Side-chain recognition between a nanobody and a bacterial HMA domain protein

The target, a bacterial HMA domain-containing protein or one domain of it: MGAEDYQILTASAMQNILVFKTNIQSEGDLHIVKQIMCAIGIEDWNVDRKDIDCVLRVVSNEFSETQMIAHVTAAGFVCEELE

The starting binder, a 122-residue nanobody: QVQLVESGGGLVQAGGSLRLSCAASGRTISDYDVGWFRQAPGKERDIVAAIIADDGSTYYADSVKGRFTISRDNAKNTVYLQMNSLKPEDTAVYYCNASLVGPGGRPEDTSWGQGTQVTVSS

Folding the sequences together gives this model.
């Protein structure tokens, strides 16, 4: 196991949680969001559709809030940083 | 695992039309959520249209609504993207994606084609 492999494993252990206000609500909306997340390689996400803000929670070390907003809004959803 | 082959791309003048095909083998395409994505040079791969496994409901990105139509032919195991009124900003590599219904986000839950180039000139 080389130094690059060790660095990759160490970076993957540090997890960032991104949270957004959205209008993602229907089952159909969730199918679309899943397609987007699969396309960009995000495995750990959820939407709390019982929350008035339909909070999207994403675990990613690879994407910034700005990048996530761009992907979600490109699909036609409202997406703003929460907090 | 489902294998996907895109075809139908090419060079077309603005205002023209193309139909992309996503032919599936190894699995029944109607068991998957199928999406068309596109990636222009220097841009990320973004969703264009999708057709849902269960009820066949369709989705379109705002930038293509009214111009693009996604459809599925189960007899041919193929999903299509009819692209009308094409614009230079539609220029991209178009990819077909099939995602199993279930837990989200894992690469092994999805299959991609190799992509087909669409170039729209003015």
């Amino acid at each position: 196991m080389g130094a690059e492999d060790y660095q990759i494993l160490t970076a993957s252990a540090m997890q960032n949680i991104l949270v957004f206000k959205t209008n993602i609500q229907s089952e159909g909306d969730l199918h679309i969001v899943k397609q987007i997340m699969c396309a960009i390689g995000i495995e750990d996400w959820n939407v709390d559709r019982k929350d008035i803000d339909c909070v999207l929670r994403v675990v990613s070390n690879e994407f910034s809030e700005t990048q996530m907003i761009a992907h979600v809004t490109a699909a036609g959803f409202v997406c703003e940083e929460l907090e | 695992q489902v294998q996907l082959v895109e075809s139908g791309g090419g060079l077309v003048q603005a205002g023209g039309s193309l139909r992309l095909s996503c032919a599936a083998s190894g699995r029944t395409i109607s068991d998957y959520d199928v999406g068309w994505f596109r990636q222009a040079p220097g841009k990320e791969r973004d969703i264009v249209a999708a057709i849902i496994a269960d009820d066949g409901s369709t989705y379109y990105a705002d930038s293509v609504k009214g111009r693009f139509t996604i459809s599925r032919d189960n007899a041919k195991n193929t999903v299509y993207l009819q692209m009308n009124s094409l614009k230079p900003e539609d220029t991209a590599v178009y990819y077909c994606n099939a995602s199993l219904v279930g837990p989200g986000g894992r690469p092994e839950d999805t299959s991609w084609g190799q992509g087909t180039q669409v170039t729209v000139s003015s």

The site was largely helical, comprising target residues H31 to A39 and Q67 to A75, with E43 in a loop and W45 in a strand. Numbering is sequential along each chain, rather than by an antibody scheme. Every structure and binding outcome here was computed, not measured. Each mutant was made from the best design so far, the parent.

The first mutant, G to D at position 104 in CDR3, was predicted to weaken binding. The glycine had only grazed target K34 and W45. The mutant could not be placed reliably on the target, leaving the cause unclear.

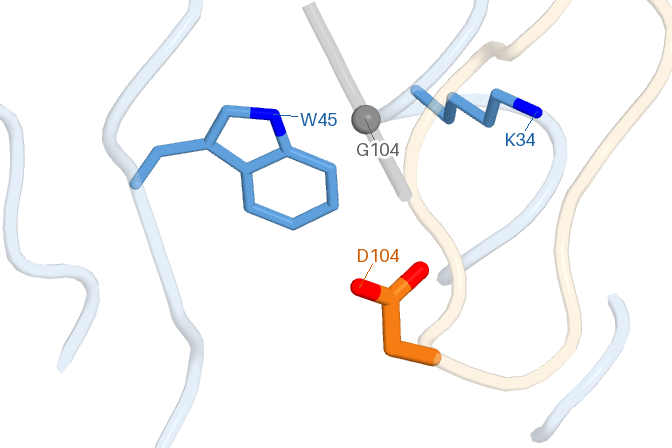
G to D at 104, overlaid on the parent's pose near target K34 and W45, with the old side chain gray, the new one orange and target residues blue. Throughout, dashed lines are the polar contacts of just the one model drawn; the text follows the consensus of the predictions, so the two can differ.

For T to G at position 110 in CDR3, the predicted change in binding was a decrease. Threonine had rested against target C38, and glycine offered no side chain to replace it. That may explain the loss, though the mutant's pose was uncertain.

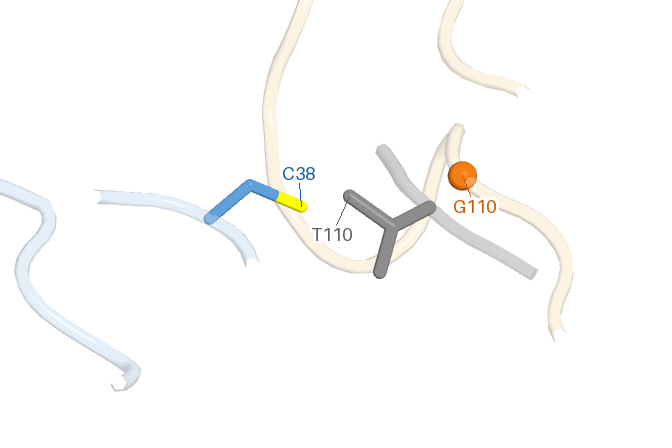
T to G at 110, beside target C38.

A mutant combining Y to N at position 59 in CDR2, S to T at 99 in CDR3 and T to N at 110 was a weaker predicted binder than the parent. Tyrosine had lain against target I32 and A75 and hydrogen-bonded to the A75 backbone, while serine had bonded to target Q35. No dependable pose emerged, and no single edit could be blamed.

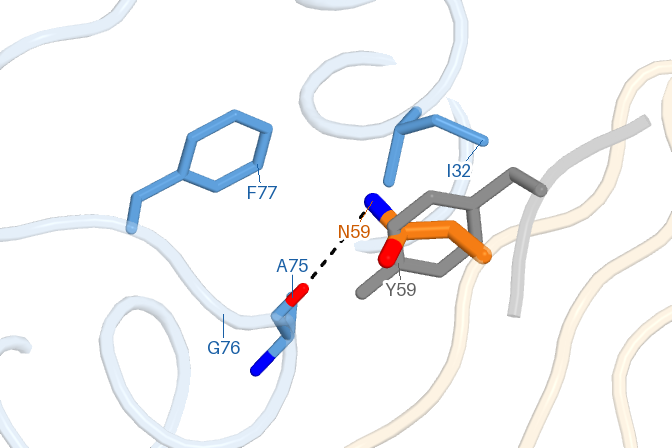
Y to N at 59, with target I32, A75, G76 and F77.

The prediction for Y to I at position 59 was that it weakened binding. Isoleucine is hydrophobic but lacks tyrosine's flat ring and hydroxyl. The pose was unresolved, but the result suggested that hydrophobicity alone was insufficient beside target I32 and A75.

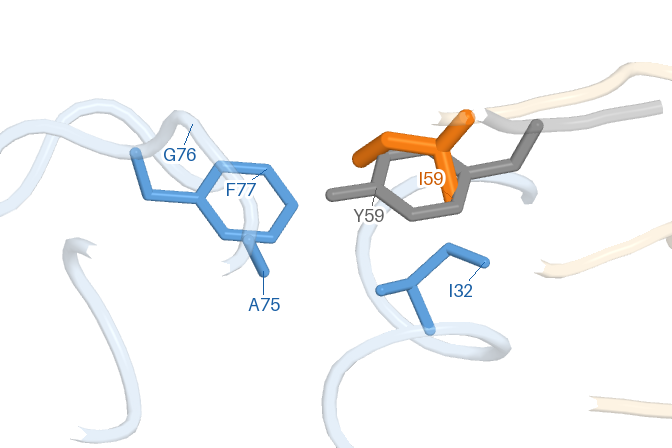
Y to I at 59, with target I32, A75, G76 and F77.

Y to H at position 59, together with G to R at 105 in CDR3, gave a predicted increase in binding. Histidine, also a polar ring, kept the contact with target I32 and the bond to the A75 backbone, and reached target F77. Where glycine had skimmed the surface, arginine lay against target E43 and W45 and bonded to the W45 backbone. The binder's G104 backbone also gained a bond to target K34. Both edits were carried forward.

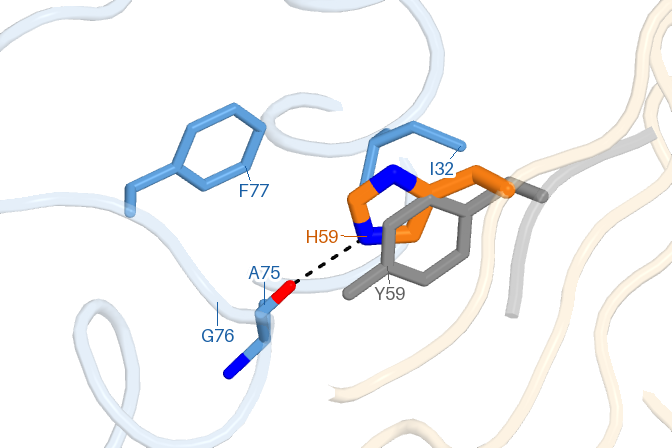
Y to H at 59, with target I32, A75, G76 and F77.

Set against this parent, the mutant with T to N at position 110 was a stronger predicted binder, and the edit was kept. Asparagine touched target C38 less than threonine had, so the contacts did not explain the gain.

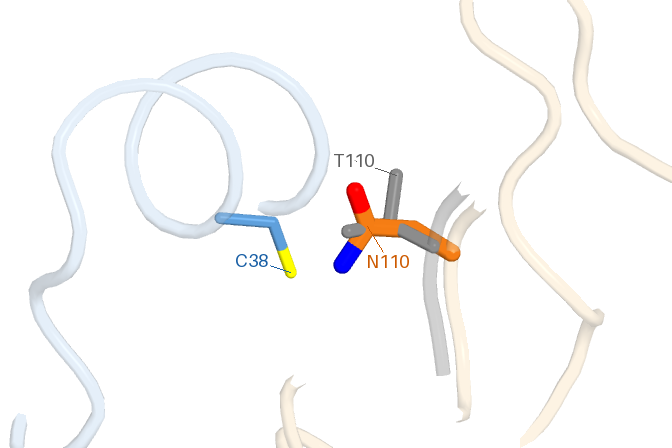
T to N at 110, beside target C38.

G to P at position 35 in CDR1, with L to I at 100 and P to N at 103 in CDR3, was expected to weaken binding greatly. The glycine had brushed target Q35, the leucine backbone had bonded to target K34, and the proline had made no lasting contact. The mutant had no trustworthy pose. Any of the edits might have disturbed the backbone, but none was tested alone.

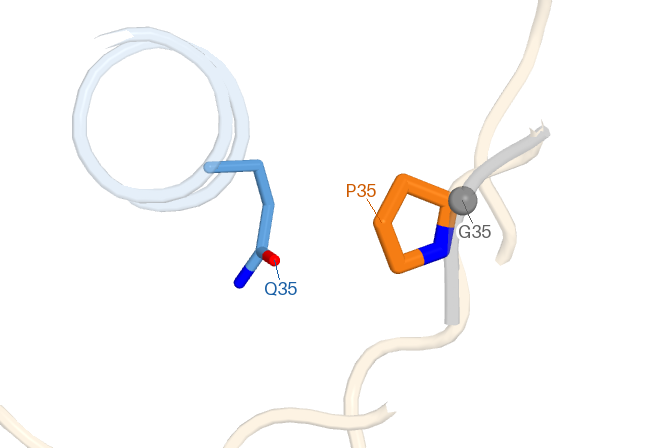
G to P at binder position 35, near target Q35.

For S to T at position 99, the computed change in binding was an increase. Serine in this parent scarcely reached target K34 and Q35, whereas threonine sat against both, its extra methyl group probably filling a small gap. This mutant became the parent.

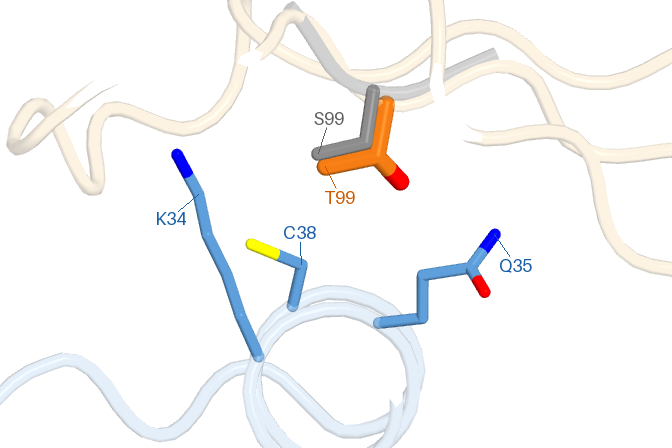
S to T at 99, with target K34, Q35 and C38.

The mutant with I to D at position 52 in CDR2 was a far weaker predicted binder. Aspartate replaced a nonpolar contact with target H31 by a hydrogen bond. Meanwhile, binder D33 lost its own bond to H31, binder H59 left target F77, and binder T99 left target Q35. In this setting, the new bond apparently did not repay those losses.

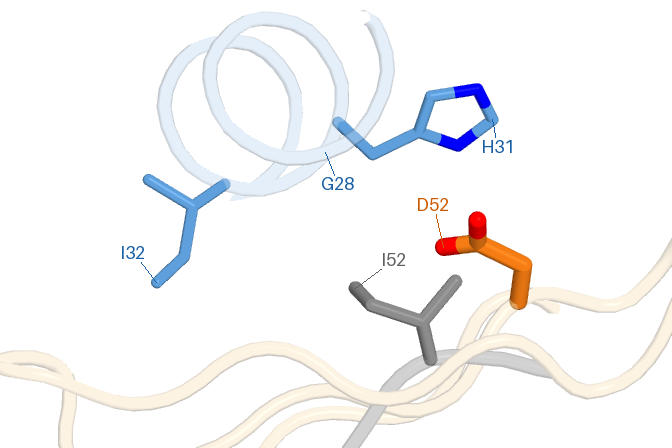
I to D at 52, with target G28, H31 and I32.

The model indicated that P to I at position 107 in CDR3 weakened binding sharply. Proline had hardly met target E43, while isoleucine settled against target K34 and C38. However, binder T99 lost target K34 and Q35, and binder D33 lost Q35, suggesting that the new contact displaced useful ones.

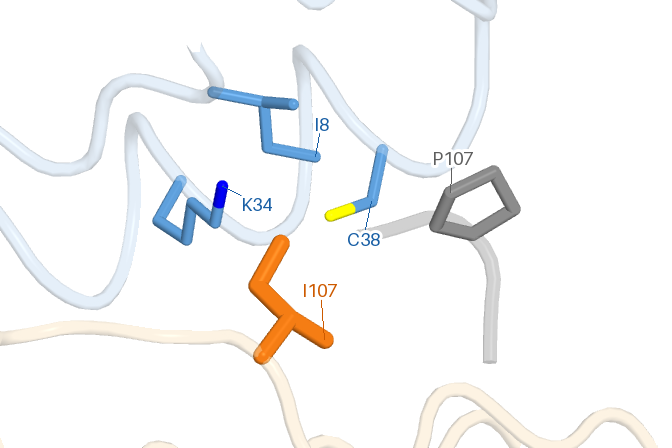
P to I at 107, with the parent overlaid on the new pose near target K34 and C38.

Reverting R to G at position 105 produced a large predicted decrease in binding. The contacts with target E43 and W45 vanished, as did those of binder T99 with target K34 and Q35. A new bond from binder E44 to target Q67 did not compensate. A long, positive side chain near the acidic E43 may have helped to position CDR3.

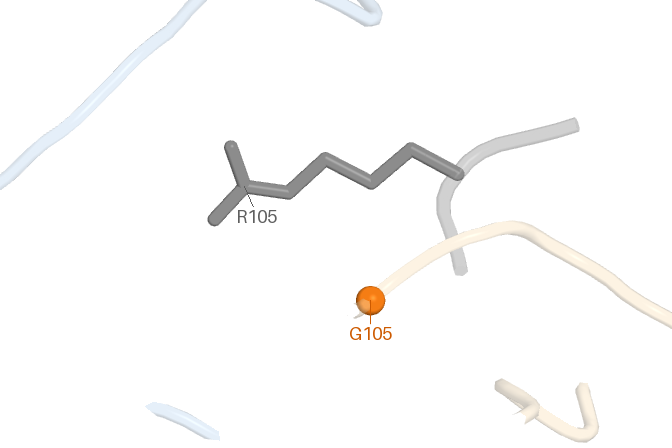
R to G at 105, with the parent overlaid on the new pose and no target residue close enough to draw.

The double mutant with R to G at position 105 and P to I at 107 was a much weaker predicted binder than the parent. The glycine backbone bonded to target K34, isoleucine again met target K34 and C38, and binder N97 bonded to target Q35. Yet the arginine contacts were gone, and binder T99 again lost both its partners.

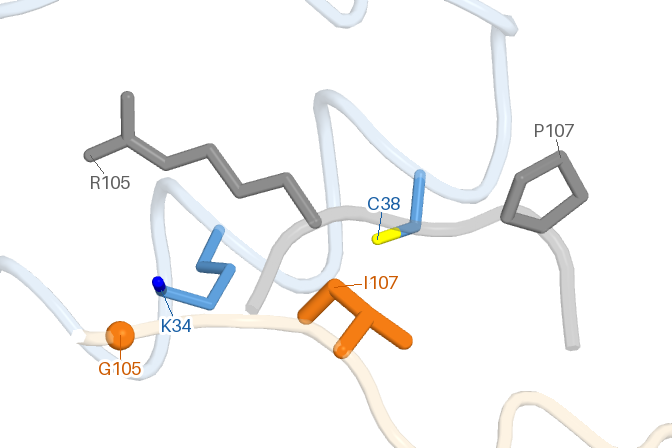
R to G at 105 and P to I at 107, with the parent overlaid on the new pose near target K34 and C38.

D to E at position 54 in CDR2, paired with R to G at 105, was predicted to weaken binding severely. Either acid at 54 only grazed target H31. Glycine made no stable contact, and the backbones of binder L100 and G102 lost their bonds to target K34. The loss of arginine could account for the outcome, as it had been enough on its own.

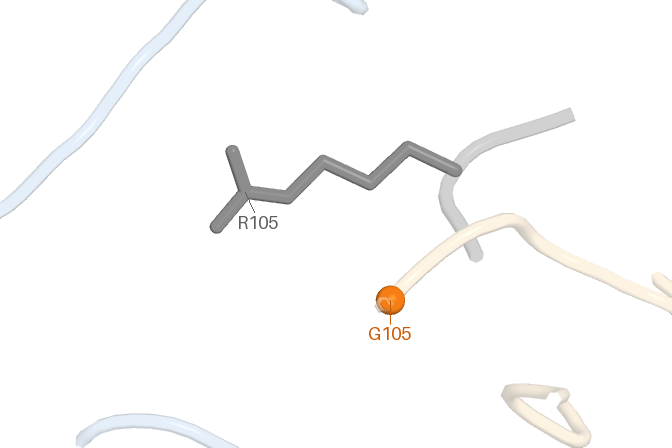
R to G at 105, with the parent overlaid on the new pose and no target residue within drawing range.

For G to S at position 104, the predicted change in binding was essentially none. Both residues bonded to target K34 through the backbone, which a small side chain evidently left undisturbed. The parent was retained.

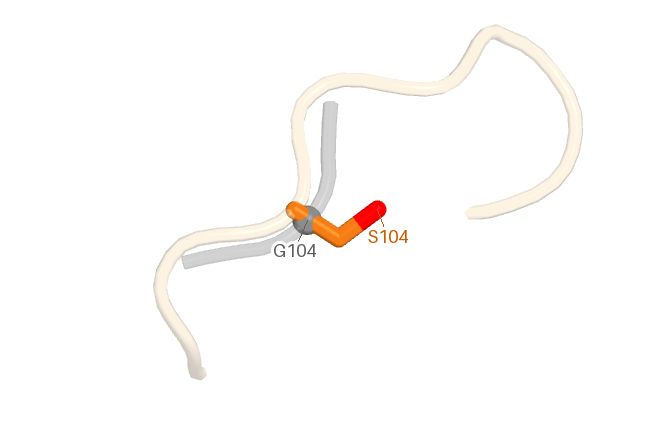
G to S at 104, with no target residue near enough to show.

The mutant with I to D at position 52, R to K at 105 and P to I at 107 was a stronger predicted binder than the parent. Aspartate both bonded to and lay against target H31. Lysine kept the positive charge but only brushed target E43 and W45. Isoleucine now rested on target C38, G41 and E43, with its backbone bonded to E43. Binder D33 exchanged target H31 and Q35 for a salt bridge with target K34, while binder I47 and A50 gained target I32 and Q35, respectively. Two of these edits had fared badly alone, so the benefit seemed to depend on the combination. All three were carried forward.

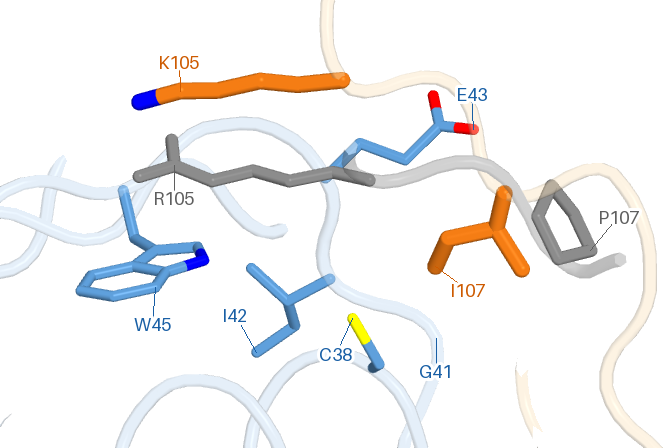
P to I at 107 and R to K at 105, with target C38, G41, I42, E43 and W45.

V to I at position 101 in CDR3, with I to T at 107, was expected to weaken binding greatly. Residue 101 moved from a glancing contact to a firmer one with target K34, but the smaller, polar threonine retained only a slight touch on target C38. The salt bridge from binder D33 and the bond from binder H59 to target H31 were lost. Reduced packing at 107 was a plausible cause, although the edits were not separated.

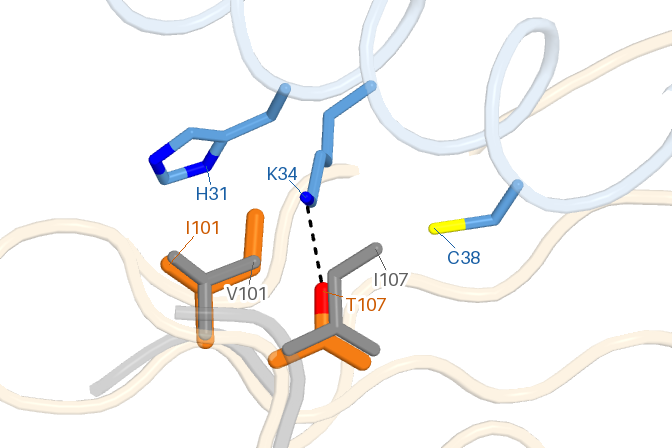
I to T at 107 and V to I at 101, with the parent overlaid on the new pose near target H31, K34 and C38.

The best design overall carried D52, H59, T99, K105, I107 and N110. It had a confidently modelled interface and far better predicted binding than the start.

Its sequence: QVQLVESGGGLVQAGGSLRLSCAASGRTISDYDVGWFRQAPGKERDIVAAIDADDGSTHYADSVKGRFTISRDNAKNTVYLQMNSLKPEDTAVYYCNATLVGPGKRIEDNSWGQGTQVTVSS

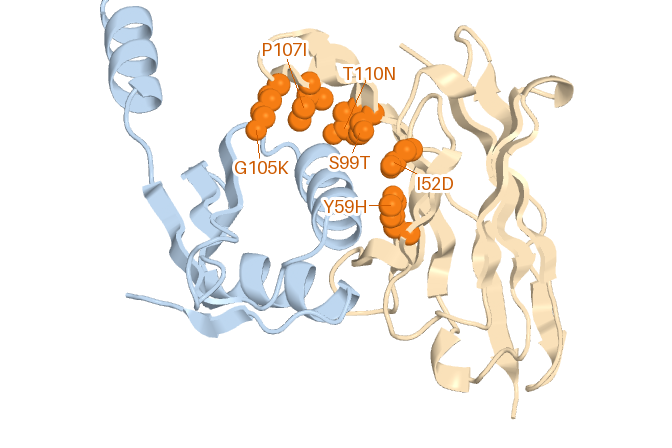
The whole complex, with the target pale blue, the binder pale orange and side chains that differ from the start as orange spheres.

The predictions favored nonpolar cover for the target's helices, with polar partners around it. Binder I47 covered target I32, Q35, I36 and A75, and binder F37 and W112 met target A39. An acid at binder position 33 paired with target K34, while binder D52 and H59 bonded to target H31. Position 59 did best with a polar ring. In CDR3, the favored residues were threonine at 99, which ended against target C38, and asparagine at 110, which ended bonded to the backbone of target C38 and A39. Position 105 suited a positive side chain near target E43, and 104 tolerated glycine or serine.

The predictions argued against glycine at 105 or 110, aspartate at 104 and isoleucine at 59. Aspartate at 52 and isoleucine at 107 were favored only when introduced together with lysine at 105, and each was disfavored as a lone edit.